# Nanobody variants against a DUF5076 domain-containing protein

Target, a DUF5076 domain-containing protein: MSIFKGTRSIDGVRVTVDGQPLDHVLHIRTYGSGFFEWSYEGDEPMQLSLAILNEYYGDQQKALSMTERFMKEIVANFDNDWVMTSEDIRTALLQMHPISTDASVR

Starting nanobody (VHH), numbered sequentially along the chain: QVQLVESGGGLVQAGGSLRLSCAASGFTFSEGLMAWYRQAPGKQRELVAAMLPDGPTGHADFVKGRFTISRGNAKNTVYLQMNSLSVEDTAVYYCATYLREARYVVLEYWGQGTQVTVSS

The predicted pose of the binder on its target:
Amino acid sequence: MSIFKGTRSIDGVRVTVDGQPLDHVLHIRTYGSGFFEWSYEGDEPMQLSLAILNEYYGDQQKALSMTERFMKEIVANFDNDWVMTSEDIRTALLQMHPISTDASVR
Amino acid sequence: QVQLVESGGGLVQAGGSLRLSCAASGFTFSEGLMAWYRQAPGKQRELVAAMLPDGPTGHADFVKGRFTISRGNAKNTVYLQMNSLSVEDTAVYYCATYLREARYVVLEYWGQGTQVTVSS
């Protein structure tokens, strides 16, 4: 189980997993600047989404496959300060997988 | 009025054991995610162990089976049993709770910490 936390301050943003800085995983893929941001849709929220999912899955391919959807449905909706547990991530991902009733592809 | 009070820290020789306690009040204990963190001088605070409201637990990789988080239901108390201690475990240990306010918004509360010092 992991605890992901994001904070926004005058000095910028800080994202941790279990109290340690979250790896930006630029070697997997770099979106835009490679910095972390949230609360909107864009490249920096994509980078944060990839970093979170890579830590959660421990698998680059799984993380990449879900990055855009996780960005749009979760990261884009964060407040300035946020906390997600690995259980929160598991629950969110289950809601994205088992039933595709969203007609966004059709 | 959420309060978290840690106790049980102290000086211990390497290879020894300590049991930390965190007495919790001011919230429904079964609803809080309970966690132990530690912070050594000059380092960032890091998670040691956590317990979800419904009972599942997790431990940091550096714990390697040496520490166990548990709960005393009748006393609203969370414990950290620490075995096979080494000098690298020297830190202030903090009890924390995360109380869910909204889907991704939690209120975060911390105890004052208890010092653990492991001598060689």

All structures and outcomes here reflect how a prediction model sees the interface, not laboratory measurements.

## 1. V106Y

The CDR3 replacement V106Y greatly improves predicted binding, and this mutant becomes the current lead. The starting nanobody cannot be placed reliably on the target, whereas Y106 lies against target V83 and hydrogen-bonds to target D88. The aromatic ring probably covers the nonpolar strand residue better than a short valine can.

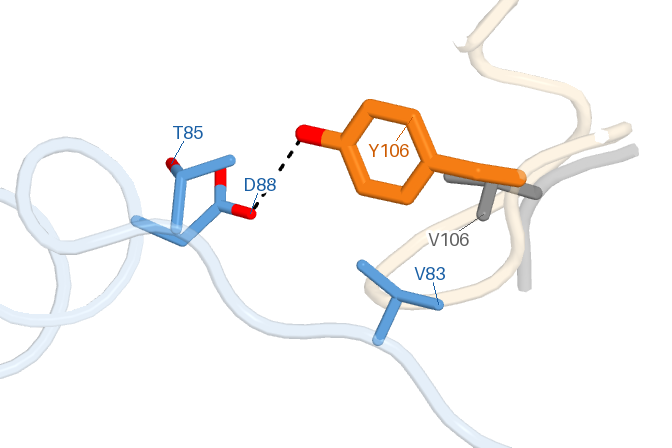
V106Y beside target V83, T85 and D88, with the old side chain in gray, the new one in orange and target residues in blue. Only one of the repeated predictions is pictured each time, with dashes for its possible hydrogen bonds; the discussion ignores those that don't recur across predictions.

## 2. M51I

With M51I in CDR2, predicted binding is essentially unchanged, and the current lead stays. Methionine and isoleucine both only graze target M1, suggesting that this side chain contributes little. A hydrogen bond from nanobody Q44 to target R14 disappears without evident cost.

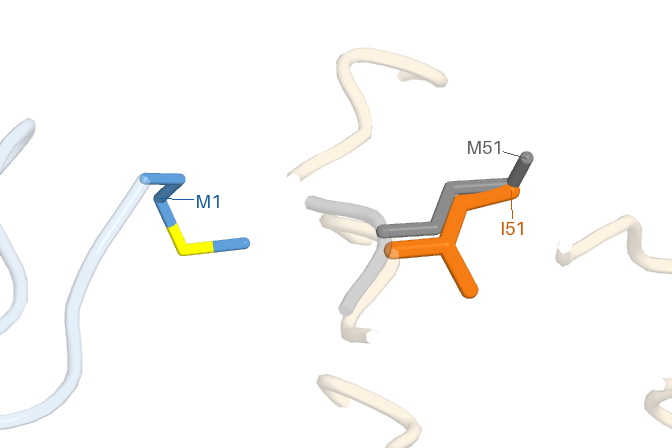
M51I beside target M1.

## 3. Y106R

Y106R in CDR3 gives a much lower predicted affinity and is dropped. The tyrosine engages target V83 and D88, but the mutant has no dependable binding mode. Although arginine could in principle pair with D88, it appears a poor substitute for a ring over V83.

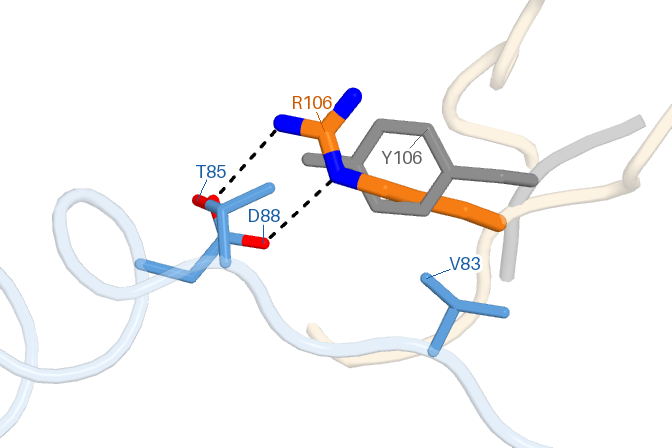
Y106R with target V83, T85 and D88.

## 4. L33S

Predicted binding is sharply reduced by L33S in CDR1, so leucine is kept. L33 makes only light contact with target I3 and T85, yet with serine the placement becomes uncertain. Such marginal contacts hardly explain the loss; the leucine may also support the neighboring binding loops.

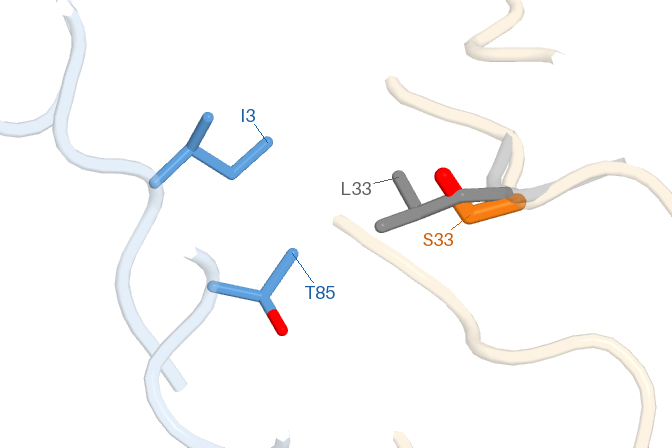
L33S, laid onto the earlier design's pose, near target I3 and T85.

## 5. L52M/E108D

Combining L52M in CDR2 with E108D in CDR3 lowers predicted affinity, and neither is retained. M52 keeps the leucine's contacts with target M1 and E87, and D108 keeps the salt bridge to target K5. Nanobody L47, Y98 and R103 even gain contacts with target I3, V83 and Q95, respectively. The contacts do not account for the decline.

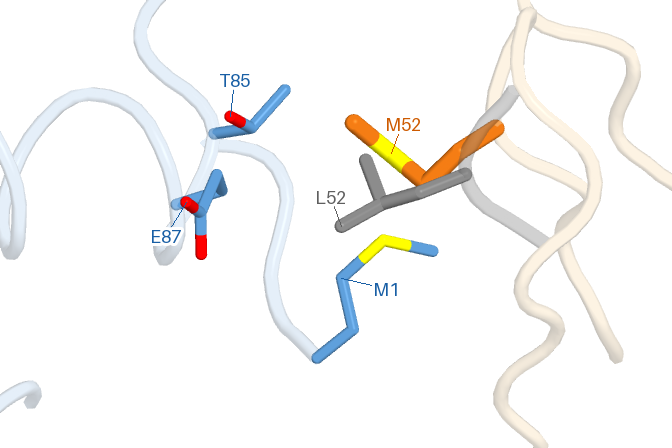
L52M with target M1, T85 and E87.

## 6. A102R

Predicted affinity is higher with A102R in CDR3, which joins Y106 in the current lead. The alanine has no persistent contact with the target, while arginine forms a salt bridge with D79 in a target loop. The gain probably comes from a long, positive side chain reaching this carboxylate.

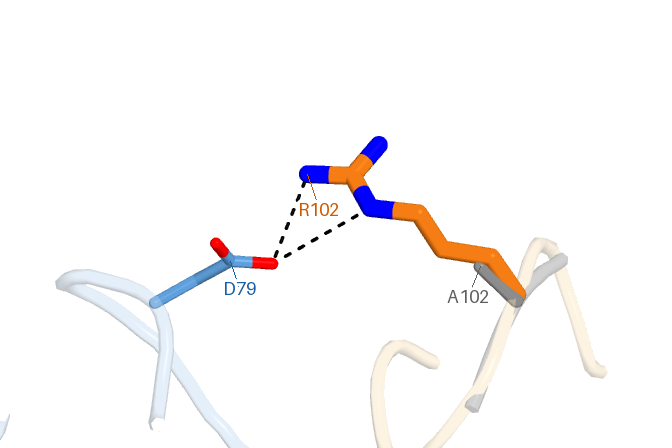
A102R beside target D79.

## 7. E108D

On its own, E108D reduces predicted binding, so glutamate stays. Both acids form a salt bridge with target K5, and the mutant adds a contact between nanobody Y98 and target V83. The shorter aspartate may reach the lysine with poorer geometry. This replacement could also explain the loss in mutant 5.

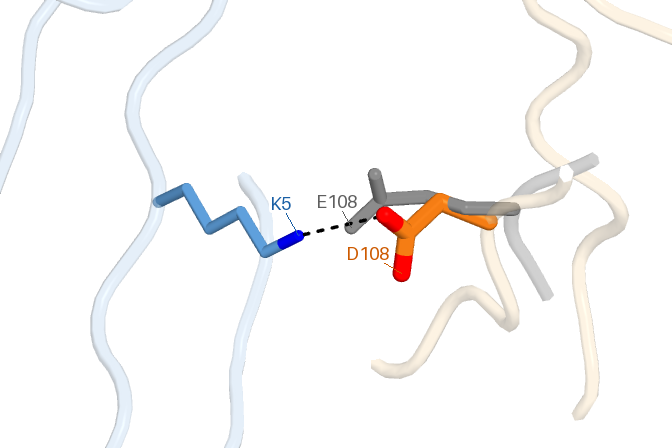
E108D beside target K5.

## 8. Y104F/E108Y

The CDR3 pair Y104F/E108Y has a far lower predicted affinity and is set aside. In the current lead, Y104 rests against target I74, F78, M84 and D88 and shares a backbone hydrogen bond with target V83, while E108 pairs with target K5. The mutant, which lacks both the hydroxyl at 104 and the charge at 108, cannot be docked with confidence. Either change could be responsible.

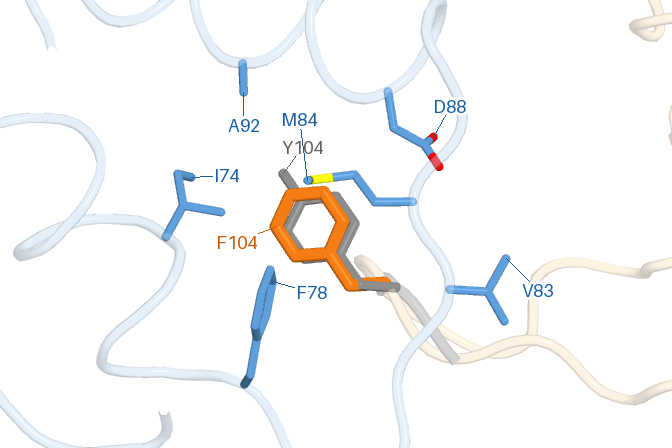
Y104F with target I74, F78, V83, M84, D88 and A92.

## 9. R102S

Predicted binding is reduced with R102S in CDR3, and the current lead keeps arginine. The short, neutral serine loses the salt bridge to target D79 and finds no other stable partner. This mirrors mutant 6 and supports the inference that the charge pair matters.

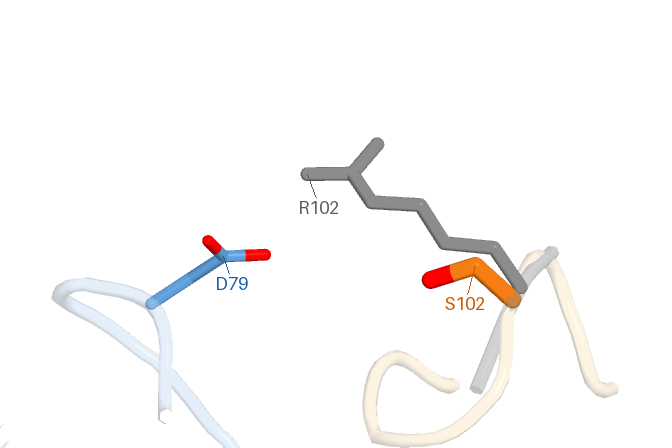
R102S beside target D79.

## 10. R103H/Y104M

R103H/Y104M in CDR3 strongly reduces predicted binding and is not carried forward. H103 loses the arginine's glancing contact with target Q95. M104 retains the backbone bond to target V83 and the contacts with target F78, M84 and D88, but no longer reaches I74. Nanobody Y98 gains a contact with V83. Poorer filling of the hydrophobic patch is a plausible cause, although the histidine may contribute.

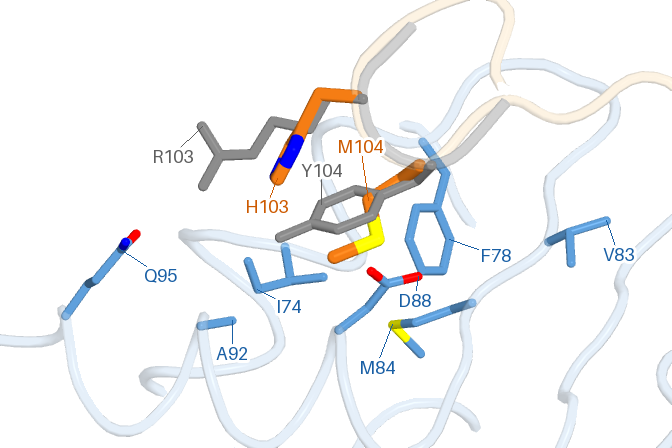
R103H/Y104M with target residues including I74, F78, M84 and Q95.

## 11. R102E/Y104W

For R102E/Y104W in CDR3, predicted affinity is lower, leaving the current lead in place. E102 exchanges the salt bridge for a negative charge close to target D79. W104 preserves the tyrosine's contacts, including target I74. Lost attraction and added repulsion are the likelier explanation, though this mutant does not separate the replacements.

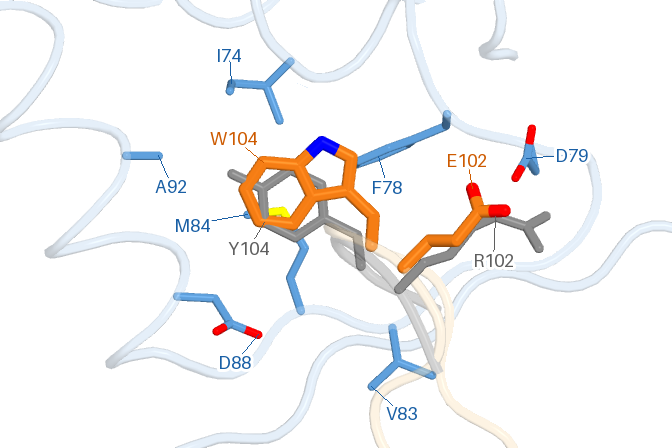
R102E/Y104W with target residues including I74, F78, D79 and M84.

## 12. R102S/Y104W

Pairing R102S with Y104W reduces predicted binding, and neither is adopted. Serine again gives up the bridge to target D79, while tryptophan keeps the tyrosine's partners. The decline resembles that of R102S alone, suggesting that the larger ring is tolerated but does not make up for the missing charge.

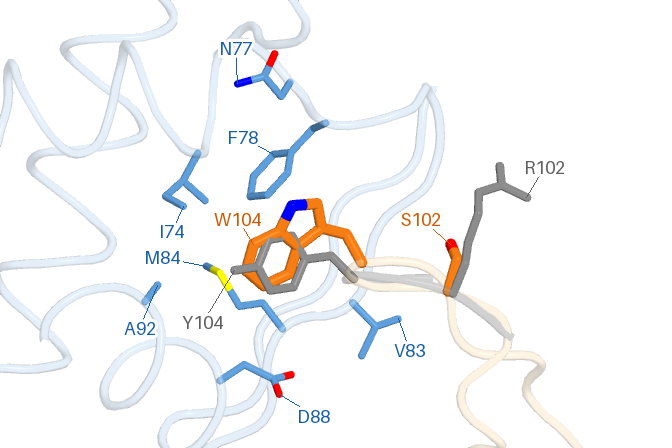
R102S/Y104W with target residues including I74, N77, F78 and M84.

## 13. Y104V

Y104V in CDR3 makes predicted affinity much lower and is discarded. The model no longer settles on a reliable complex. A small, β-branched valine probably cannot span the surface that tyrosine covers across target I74, F78, M84 and D88.

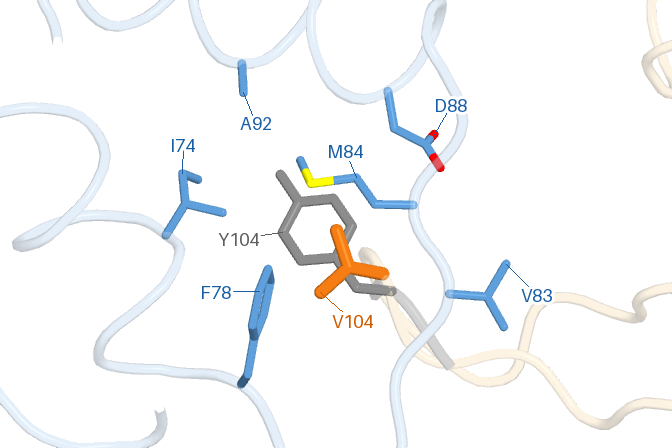
Y104V with target I74, F78, V83, M84, D88 and A92.

## 14. Y104L

With Y104L, predicted binding is reduced, though less severely than with valine, and tyrosine remains. Like methionine, leucine holds the backbone bond to target V83 and the contacts with target F78, M84 and D88, but misses I74. Nanobody Y98 again picks up V83. The site appears to reward the reach of a large ring as well as hydrophobicity.

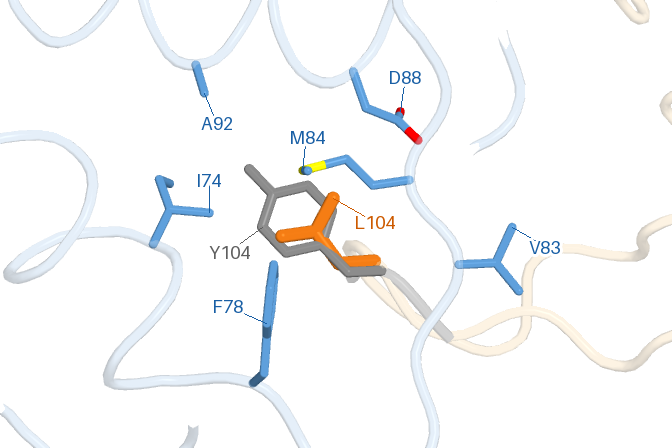
Y104L with target I74, F78, V83, M84, D88 and A92.

## 15. A50L/Y106F

A50L in CDR2 and Y106F in CDR3 together give a much higher predicted affinity, and both enter the current lead alongside R102. Where alanine only brushes target M1 and I3, L50 fits against target M1, S2 and I3. F106 stays on target V83 but loses the hydrogen bond to target D88, so that bond seems dispensable here. Fuller packing against the target's N-terminus is a likely source of the gain, but neither replacement is tested alone.

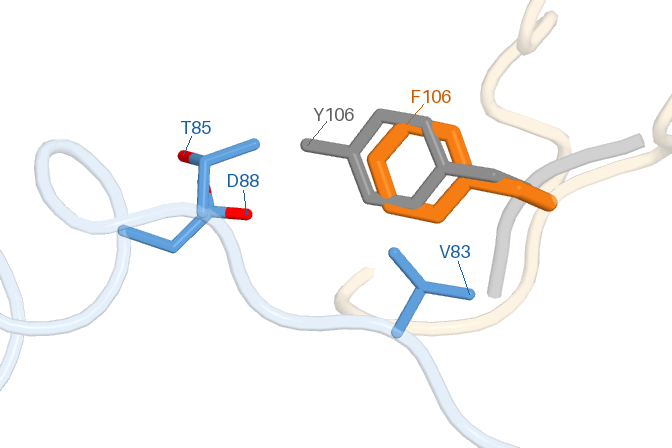
Y106F with target V83, T85 and D88.

## 16. T57W

The CDR2 replacement T57W greatly reduces predicted binding and is rejected. Threonine sits just within reach of target M1, and with tryptophan no convincing complex emerges. The bulky indole may crowd the target's N-terminus or distort the CDR2 loop.

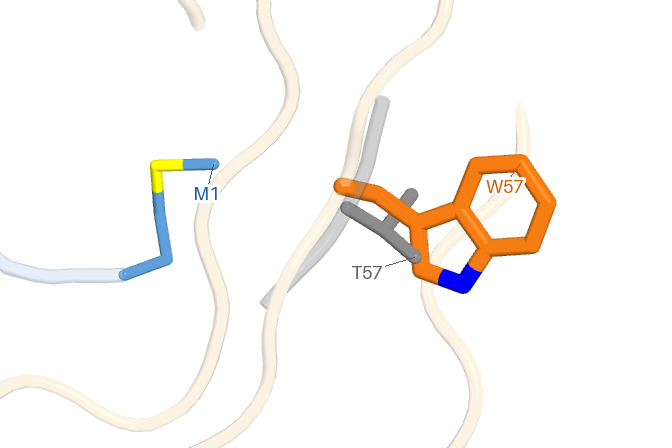
T57W beside target M1.

## 17. L33I/L50N

Predicted affinity is far lower for L33I/L50N, in CDR1 and CDR2, so both leucines stay. In the current lead, L50 covers target M1, S2 and I3, and L33 skims target I3 and T85; the mutant's placement is uncertain. Polar asparagine probably suits this largely nonpolar segment poorly. However, mutant 4 shows that position 33 is also sensitive, so isoleucine may share the cost.

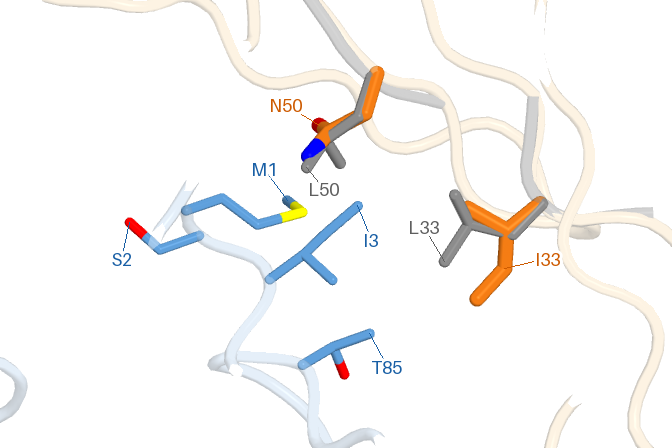
L33I/L50N, laid onto the earlier design's pose, near target M1, S2, I3 and T85.

## 18. G58F

G58F in CDR2 leaves predicted binding much reduced, and glycine is retained. Phenylalanine presses against target M1, which glycine scarcely contacts, and nanobody L47 gains a contact with target I3. In exchange, nanobody L52 loses M1 and nanobody Y98 loses I3. The ring appears to disrupt existing packing, and the backbone may also need glycine's flexibility.

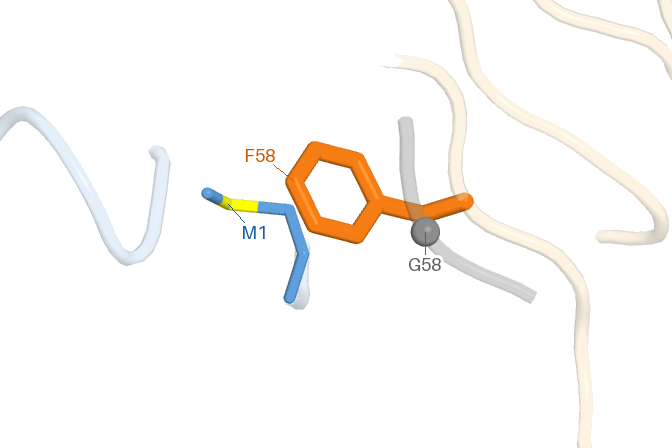
G58F beside target M1.

## Final design and target preferences

The best design overall is mutant 15, which differs from the start by A50L/A102R/V106F and has a confidently modelled interface and a much higher predicted affinity.

Final sequence: QVQLVESGGGLVQAGGSLRLSCAASGFTFSEGLMAWYRQAPGKQRELVALMLPDGPTGHADFVKGRFTISRGNAKNTVYLQMNSLSVEDTAVYYCATYLRERRYVFLEYWGQGTQVTVSS

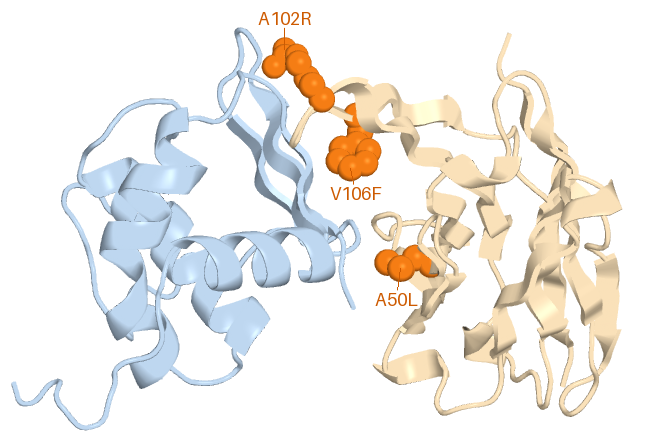
The final complex, with the target in pale blue, the nanobody in pale orange and side chains that differ from the start as orange spheres.

The predictions favor an interface carried mainly by CDR3. Nanobody position 104 suits a large aromatic residue that spans target I74, F78 and M84, and position 106 suits a ring over target V83. Complementary charges surround these: arginine at 102 for target D79, and glutamate rather than aspartate at 108 for target K5. Nanobody R100 also pairs with target D88, and framework Q44, R45 and L47 hydrogen-bond around target R14, D18 and Q20, although these positions are not varied.

At the target's N-terminus, the favored design has leucines at nanobody positions 33, 50 and 52, with L50 introduced together with F106. The predictions argue against polar residues at 33 and probably 50, bulky rings at 57 or 58, smaller aliphatic residues at 104, valine or arginine at 106, and loss of the positive charge at 102.